A binder at this site had to cover nonpolar side chains interspersed with hydroxyls, amides and charges, and every polar group it buried would give up its contact with water. The surface, formed by helices, loops and strands, belonged to 5-formyltetrahydrofolate cyclo-ligase from Sphingorhabdus lutea. All structures and effects on binding described here were computed, and none was measured at the bench.

Target sequence: MGNHVYKDIIEQKKLLRHKLREKRNKFVSALPPSILNIAFTNVPRPLLQICQDKMDRKSPIAAFYAPMGSEADPLKLAQFLSQQDIQIALPRIFNKEAGLMNFHLLNPNDLFSNLEIGPFGAAEPHKDAPICSPDIIFTPLIGFNRLGARLGQGGGFYDRAFAALPQCVKIGIGWSIQEESKIPIDIHDISLDYILTEREYIEI

Starting minibinder, 79 residues: MSDFEKLEKVKEKMEERLIEKGKEELLEELDEVMPILKFWAESLTLEEVGEKLTNNFNGGENIEKFGFESREELLEVFR

Computed backbone of the complex, before any changes:
């Protein structure tokens, strides 16, 4: 069982990431403009309800991500939630080798104006932006299934963040084409609570 | 009239326009796009949906693709 099975899982995940990245790239390059203009630009009512259920904590915090490449872009959704008295955070990597990041609050009056380029090329908040503990985390993914499995980039950043914030609501954002029924599962993989695509939300 | 019924009426008007302009090959794309539009439009008015489809840098492509000559013509379908 030991190292051989574990190495097989790592290799299976690497192959699946490659397959799904290519699939996502092709899908996004062919998207109709009508989908680009509407998808991820507001909040479906069930998702708004989840955010509103956190309002008794006075200005809940939702963490988003700055999209890279063909990732589904959540930032218009983030702008919509900011207008609903929800604080917005983005991650900043502070230790690339250890896979560690913090979430930093953005300025609601100028949400995306003070970002810099991080070690993987994604936009990040400045180091002096206040660090926070999100109530809701929207995470990017390479693949997902309807059991809440998430295939990420492989650095473990979000799995460590979820482990550190066990009470946060975990929402995967991706394109419908990224669904994969068979995702290799590791004991450190943390399941999502919801998945949002261009055509549906999925409650796990 | 529910929002679902209103969006179905919008789809019918777009289908009629495409047939009228001899662009029947685009009917299949309209069928693919409409469920996505309905999903994201759940919390919006029809006017807001029309504005989202026409206001971005890609809005001109939507106008032309669905057989309209102007933003105002397309917006009228959503009213």
């Amino acid at each position: 069982m030991g190292n051989h099975v574990y190495k097989d899982i790592i290799e299976q995940k690497k192959l699946l990431r490659h397959k799904l990245r290519e699939k996502r790239n092709k899908f996004v390059s062919a998207l109709p403009p009508s989908i680009l203009n509407i998808a991820f630009t507001n909040v479906p009512r069930p998702l708004l309800q989840i955010c509103q259920d956190k309002m008794d904590r006075k200005s809940p915090i939702a963490a988003f991500y700055a999209p890279m490449g063909s990732e589904a872009d959540p930032l218009k959704l983030a702008q919509f939630l900011s207008q609903q008295d929800i604080q917005i955070a983005l991650p900043r990597i502070f230790n690339k080798e250890a896979g560690l990041m913090n979430f930093h609050l953005l300025n609601p009056n100028d949400l995306f104006s003070n970002l810099e380029i991080g070690p993987f090329g994604a936009a990040e908040p400045h180091k002096d932006a206040p660090i926070c503990s999100p109530d809701i985390i929207f995470t990017p993914l390479i693949g997902f299934n309807r059991l809440g499995a998430r295939l990420g980039q492989g650095g473990g950043f979000y799995d460590r963040a979820f482990a550190a914030l066990p009470q946060c609501v975990k929402i995967g954002i991706g394109w419908s084409i990224q669904e994969e029924s068979k995702i290799p599962i590791d004991i450190h993989d943390i399941s999502l609570d919801y998945i949002l695509t261009e055509r549906e939300y999925i409650e796990i | 009239m529910s929002d679902f019924e209103k969006l179905e009426k919008v789809k019918e008007k777009m289908e009629e326009r495409l047939i009228e302009k001899g662009k029947e090959e685009l009917l299949e794309e309209l069928d693919e796009v409409m469920p996505i539009l309905k999903f994201w439009a759940e919390s919006l008015t029809l006017e807001e949906v029309g504005e989202k489809l026409t206001n971005n840098f890609n809005g001109g492509e939507n106008i032309e693709k669905f057989g309209f000559e102007s933003r105002e013509e397309l917006l009228e379908v959503f009213r």

The binder faced the target with its second, third and fourth helices. Each step applied substitutions to the reference, meaning the best design up to that point.

Step 1, W40L, produced a large predicted gain. On the binder's second helix, W40 had lain against target I38, A39, F40, N42, P44, L196 and E198, with hydrogen bonds to N42 and E198. Leucine touched only target I38. Meanwhile binder E29 found a hydrogen bond to target S34, and binder P35 and I36 met target R199 and I38, respectively. The smaller side chain may have let the helix settle differently, though the contacts alone did not account for the gain. This design became the reference.

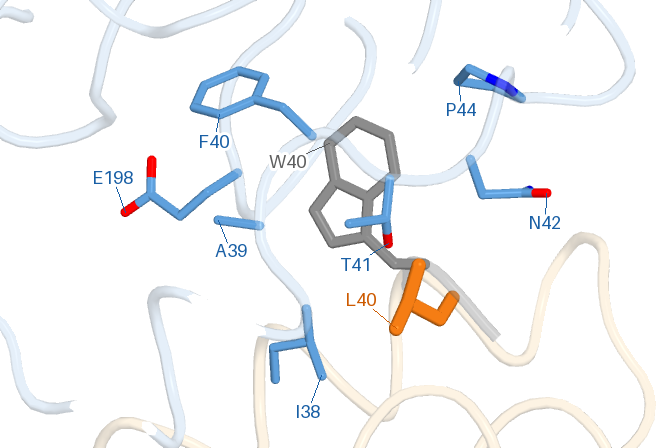
W40L near target I38, N42, P44 and E198, with the old side chain gray, the new one orange and target residues blue. In every panel, a dashed line is a polar contact in that particular model; the text goes by what most predictions agree on, which may be fewer bonds.

Step 2, L37W/L40V/S43Q/N62T, brought a large predicted loss. Binder S43, at the end of the second helix, had hydrogen-bonded to the backbone of target R45, whereas glutamine only rested against target N42 and P44. On the fourth helix, T62 lacked the bond that N62 had made to the target S34 backbone. Binder W37 bonded there instead, and V40 still met target I38. The missing polar contacts plausibly mattered, but no substitution could be singled out.

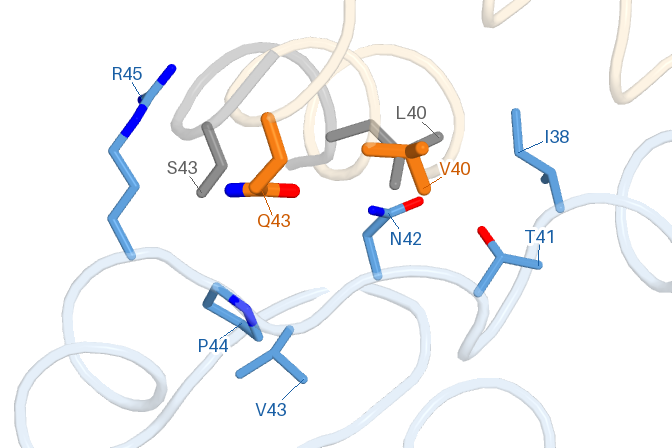
S43Q and L40V beside target I38, N42, P44 and R45.

With K52S/N62D, step 3 gave a large predicted loss. K52, on the binder's third helix, had reached the backbone of target T41, and the much shorter serine merely grazed target I38. Binder D62 lost the bond to the target S34 backbone, perhaps because a carboxylate cannot donate a hydrogen bond as an amide can.

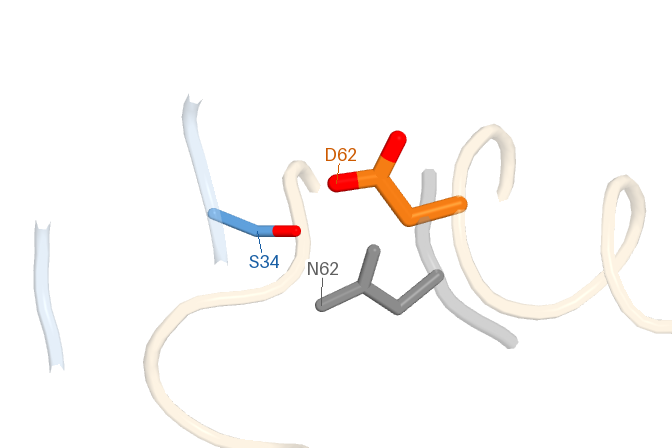
N62D beside target S34, with the old binder superimposed on the new pose.

Step 4 tested S43L/K52Q, and the predicted loss was large. Binder L43 leaned on target P44 without serine's hydrogen bonds to R45, and binder E42 also lost its bond to that arginine. Binder Q52 only brushed target T41 and N42. Either loosened attachment could have been responsible.

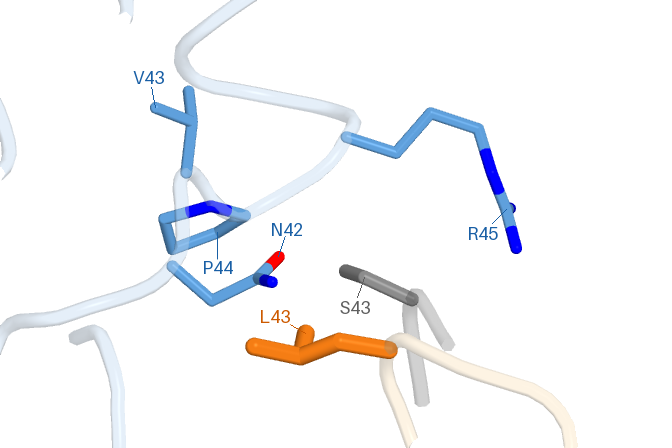
S43L alongside target N42, V43, P44 and R45.

V33S/F66I, in step 5, led to a large predicted loss. Binder V33 and F66 had both rested on target S34, from the second and fourth helices. The new serine shifted to target I35, and the isoleucine made no lasting contact. Bonds from binder E29, E32 and S43 to target S34, R199 and R45 also disappeared, suggesting that reduced hydrophobic bulk had unsettled the wider interface.

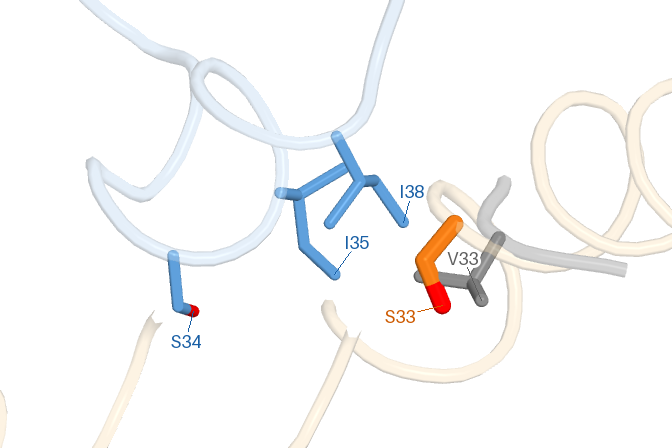
V33S near target S34, I35 and I38.

Step 6, N62Q, left predicted binding essentially unchanged. The longer amide lay against target P33 in place of bonding to the S34 backbone, so that bond appeared dispensable in this setting. The reference was retained.

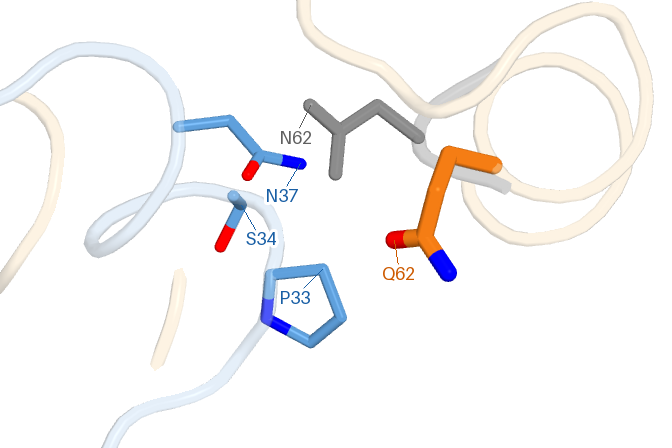
N62Q with target P33, S34 and N37.

Step 7 combined E32P/V33K/F39Y/L44E, for a large predicted loss. The variant could not be placed reliably on the target, so its contacts were unknown. Previously, binder E32 had paired with target R199, V33 and L44 had touched target S34 and N42, and F39 had sat among target P44, L196 and E198 through Y201. A proline within the helix, new charges at nonpolar positions and a hydroxyl on the ring were all possible liabilities.

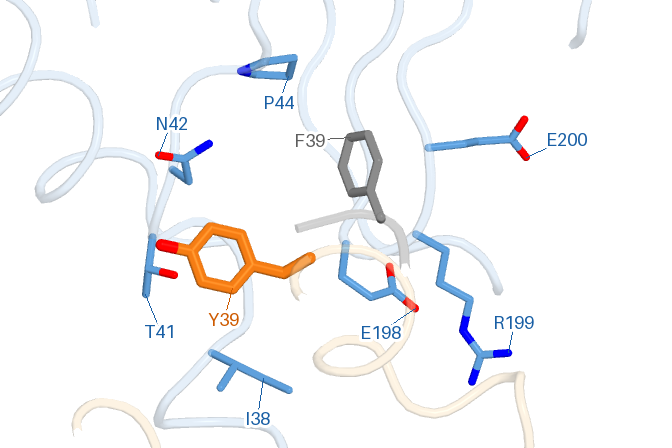
F39Y near target P44, E198, R199 and E200, with the variant overlaid on the earlier design's pose.

For L37I/F39V/L40I/K52E, step 8 returned a large predicted loss, again without a trustworthy binding arrangement. Binder L37 and L40 had both covered target I38. Valine probably could not fill the space of binder F39, but the set also crowded β-branched residues into a helix and reversed the charge facing target T41.

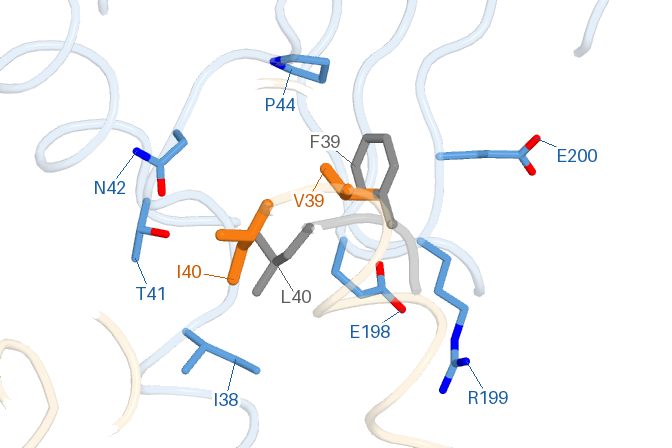
F39V and L40I near target I38, P44, E198 and R199.

Step 9, E32L/L40W/K52N/N62Q, yielded a predicted gain. Binder position 32 traded a salt bridge with target R199 for nonpolar contact with target P32 and I35. Binder N52 hydrogen-bonded to target T41, and Q62 lay across target P33 and S34. The returning tryptophan touched only target I38 and N42, a narrower footprint than at the start, which suggested that its value depended on its surroundings. No substitution could be credited alone, and all four passed into the new reference.

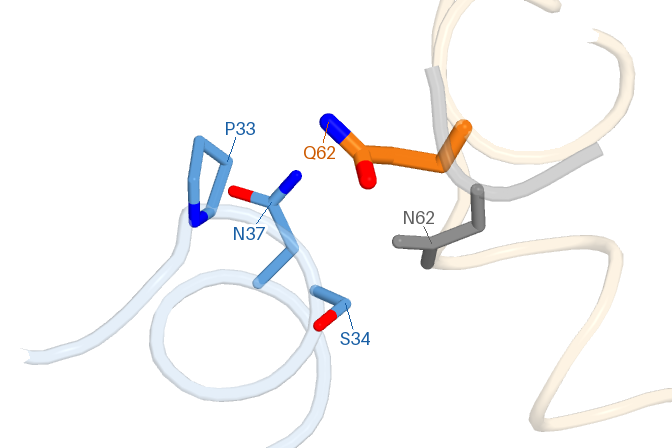
N62Q next to target P33, S34 and N37.

In step 10, F39E alone caused a large predicted loss. Glutamate stayed in contact with target R199 and E200 but gave up P44, L196, E198 and Y201. This pocket seemed to need a broad nonpolar ring, and the acidic target residues E198 and E200 probably made a carboxylate less welcome still.

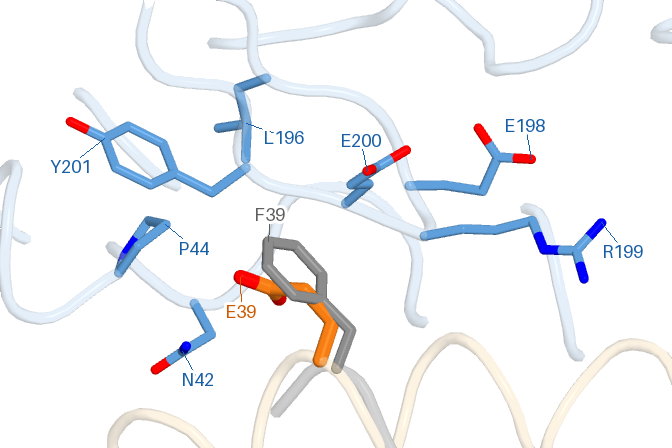
F39E among target P44, L196, E198, R199, E200 and Y201.

Step 11, L32K/E42K/S43D/F66W, made no appreciable predicted difference. Binder K32 still touched target I35, and the short D43 kept a hydrogen bond to the target R45 backbone. Binder position 42, already marginal, lost steady contact, while W66 only skimmed target S34. These positions looked tolerant, although opposing effects might have cancelled. The reference stood.

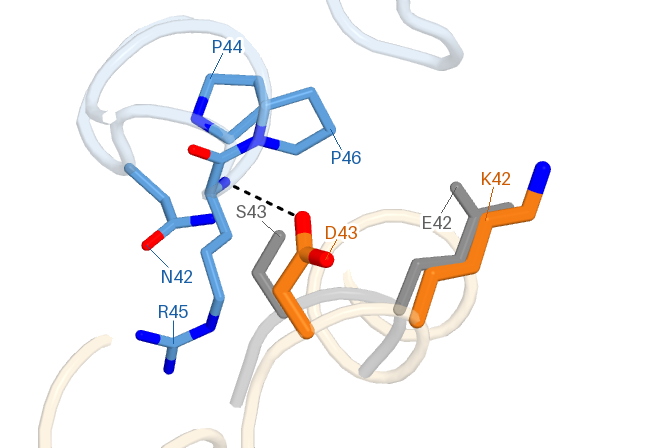
S43D and E42K around target P44, R45 and P46.

P35V/F57Y earned a predicted gain in step 12. On the binder's third helix, Y57 kept phenylalanine's contacts with target S34 and I38, added N37 and hydrogen-bonded to the S34 backbone, as binder Q62 now did too. Binder V35 touched target R199 just as proline had, but may have steadied the second helix by restoring a backbone NH. Their contributions were not separated, and both were carried forward.

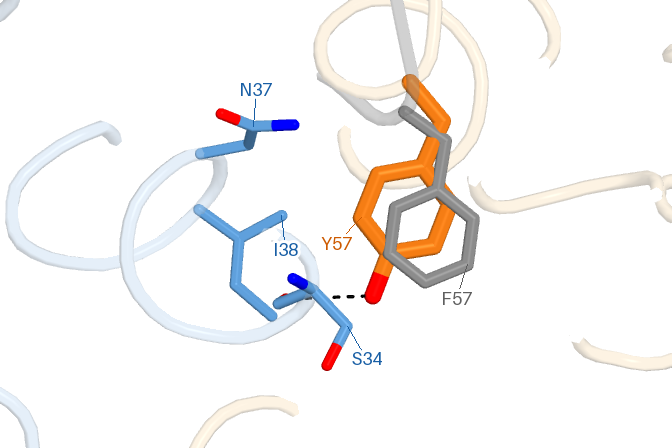
F57Y against target S34, N37 and I38.

Step 13, Q62I, resulted in a predicted loss. Isoleucine touched target S34 and I38 but gave up P33 and the bond to the S34 backbone. Binder N52 and N56 also lost their hydrogen bonds to target T41 and K76, so the amide may have helped position the neighbouring helix.

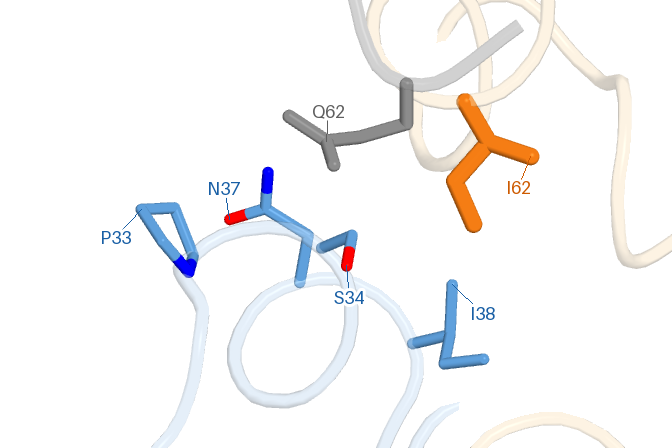
Q62I near target P33, S34, N37 and I38.

Step 14 introduced N52T/N56Y on the third helix, with a predicted loss. Binder T52 no longer held target T41, and Y56 spread over target I38, T41 and K76 without asparagine's hydrogen bond to the lysine. Binder Q62 also lost its bond to target S34. Extra aromatic surface apparently did not repay these polar contacts.

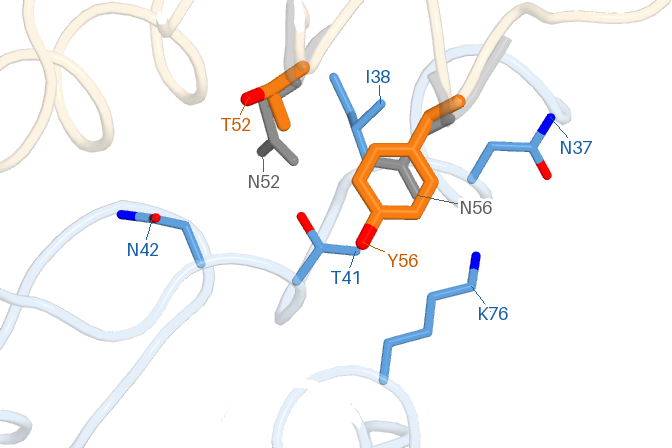
N56Y and N52T facing target I38, T41 and K76.

The outcome of Q62L, step 15, was a predicted loss. Leucine touched only target S34, with no hydrogen bond, and the bonds from binder N52 and N56 to target T41 and K76 vanished again. The resemblance to isoleucine pointed to the missing amide more than to side-chain shape.

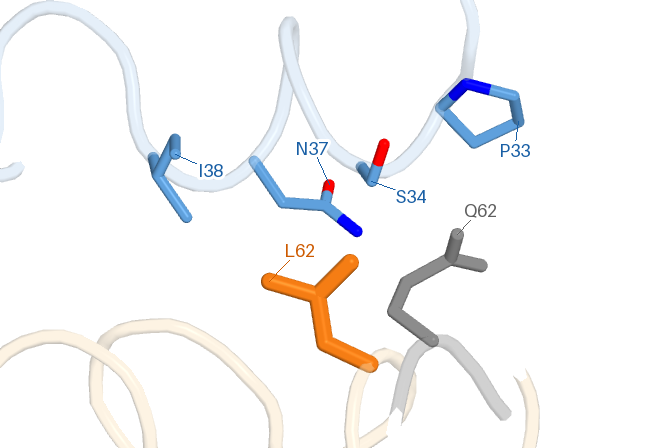
Q62L beside target P33, S34, N37 and I38.

Step 16, S43E/N56F, registered a predicted loss. Binder E43 kept a bond to the target R45 backbone and added a salt bridge with that residue. However, binder F56 lay on target I38 and T41 with no bond to K76, binder N52 lost its bond to T41, and binder F39 slipped off target P44. The new charge pair evidently did not compensate, though its own effect was not isolated.

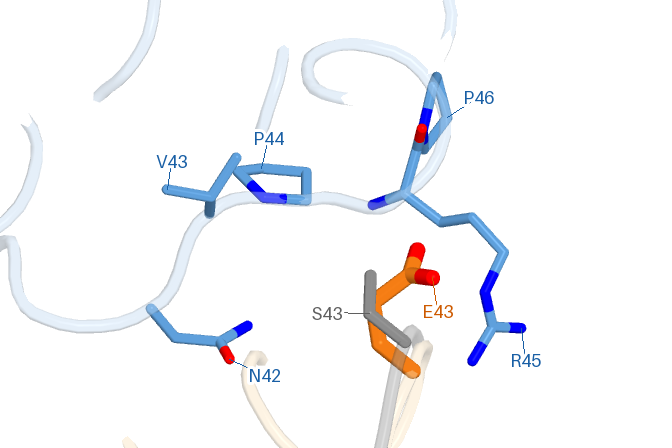
S43E next to target P44, R45 and P46.

The best design overall came from step 12. It differed from the start by E32L/P35V/K52N/F57Y/N62Q, with W40 restored, and showed a large predicted gain over it with a confidently modelled interface.

Final sequence: MSDFEKLEKVKEKMEERLIEKGKEELLEELDLVMVILKFWAESLTLEEVGENLTNNYNGGEQIEKFGFESREELLEVFR

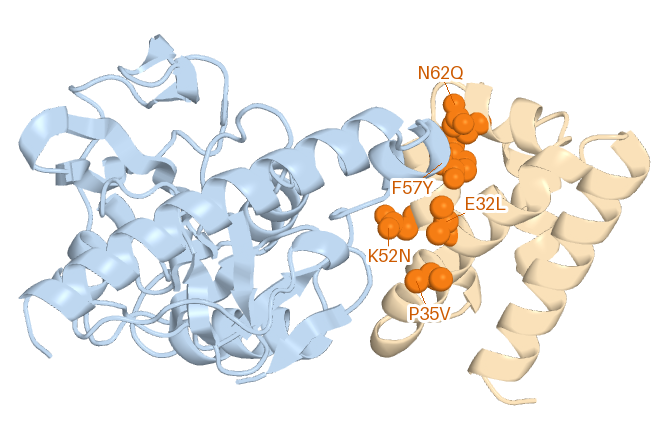
The final complex, with the target pale blue, the binder pale orange and side chains that differ from the start as orange spheres.

For this target, the predictions favored phenylalanine at binder position 39, set among target P44, L196 and E198 through Y201, together with nonpolar cover for target I35 and I38 from binder L32, V33, I36 and L53. Position 40 carried leucine or tryptophan according to context. Around this core they favored well-placed hydrogen bonds: a short polar residue at binder 43 for the target R45 backbone, asparagines at 52 and 56 for target T41 and K76, and tyrosine at 57 with an amide at 62 for the target S34 backbone. Valine at binder 35 accompanied that tyrosine.

The clearest things to avoid, by these predictions, were a negative charge at binder 39 and an aliphatic side chain at 62. Aromatics at 56, longer side chains at 43 and the V33S/F66I pair were also disfavored, though on evidence from combined substitutions only.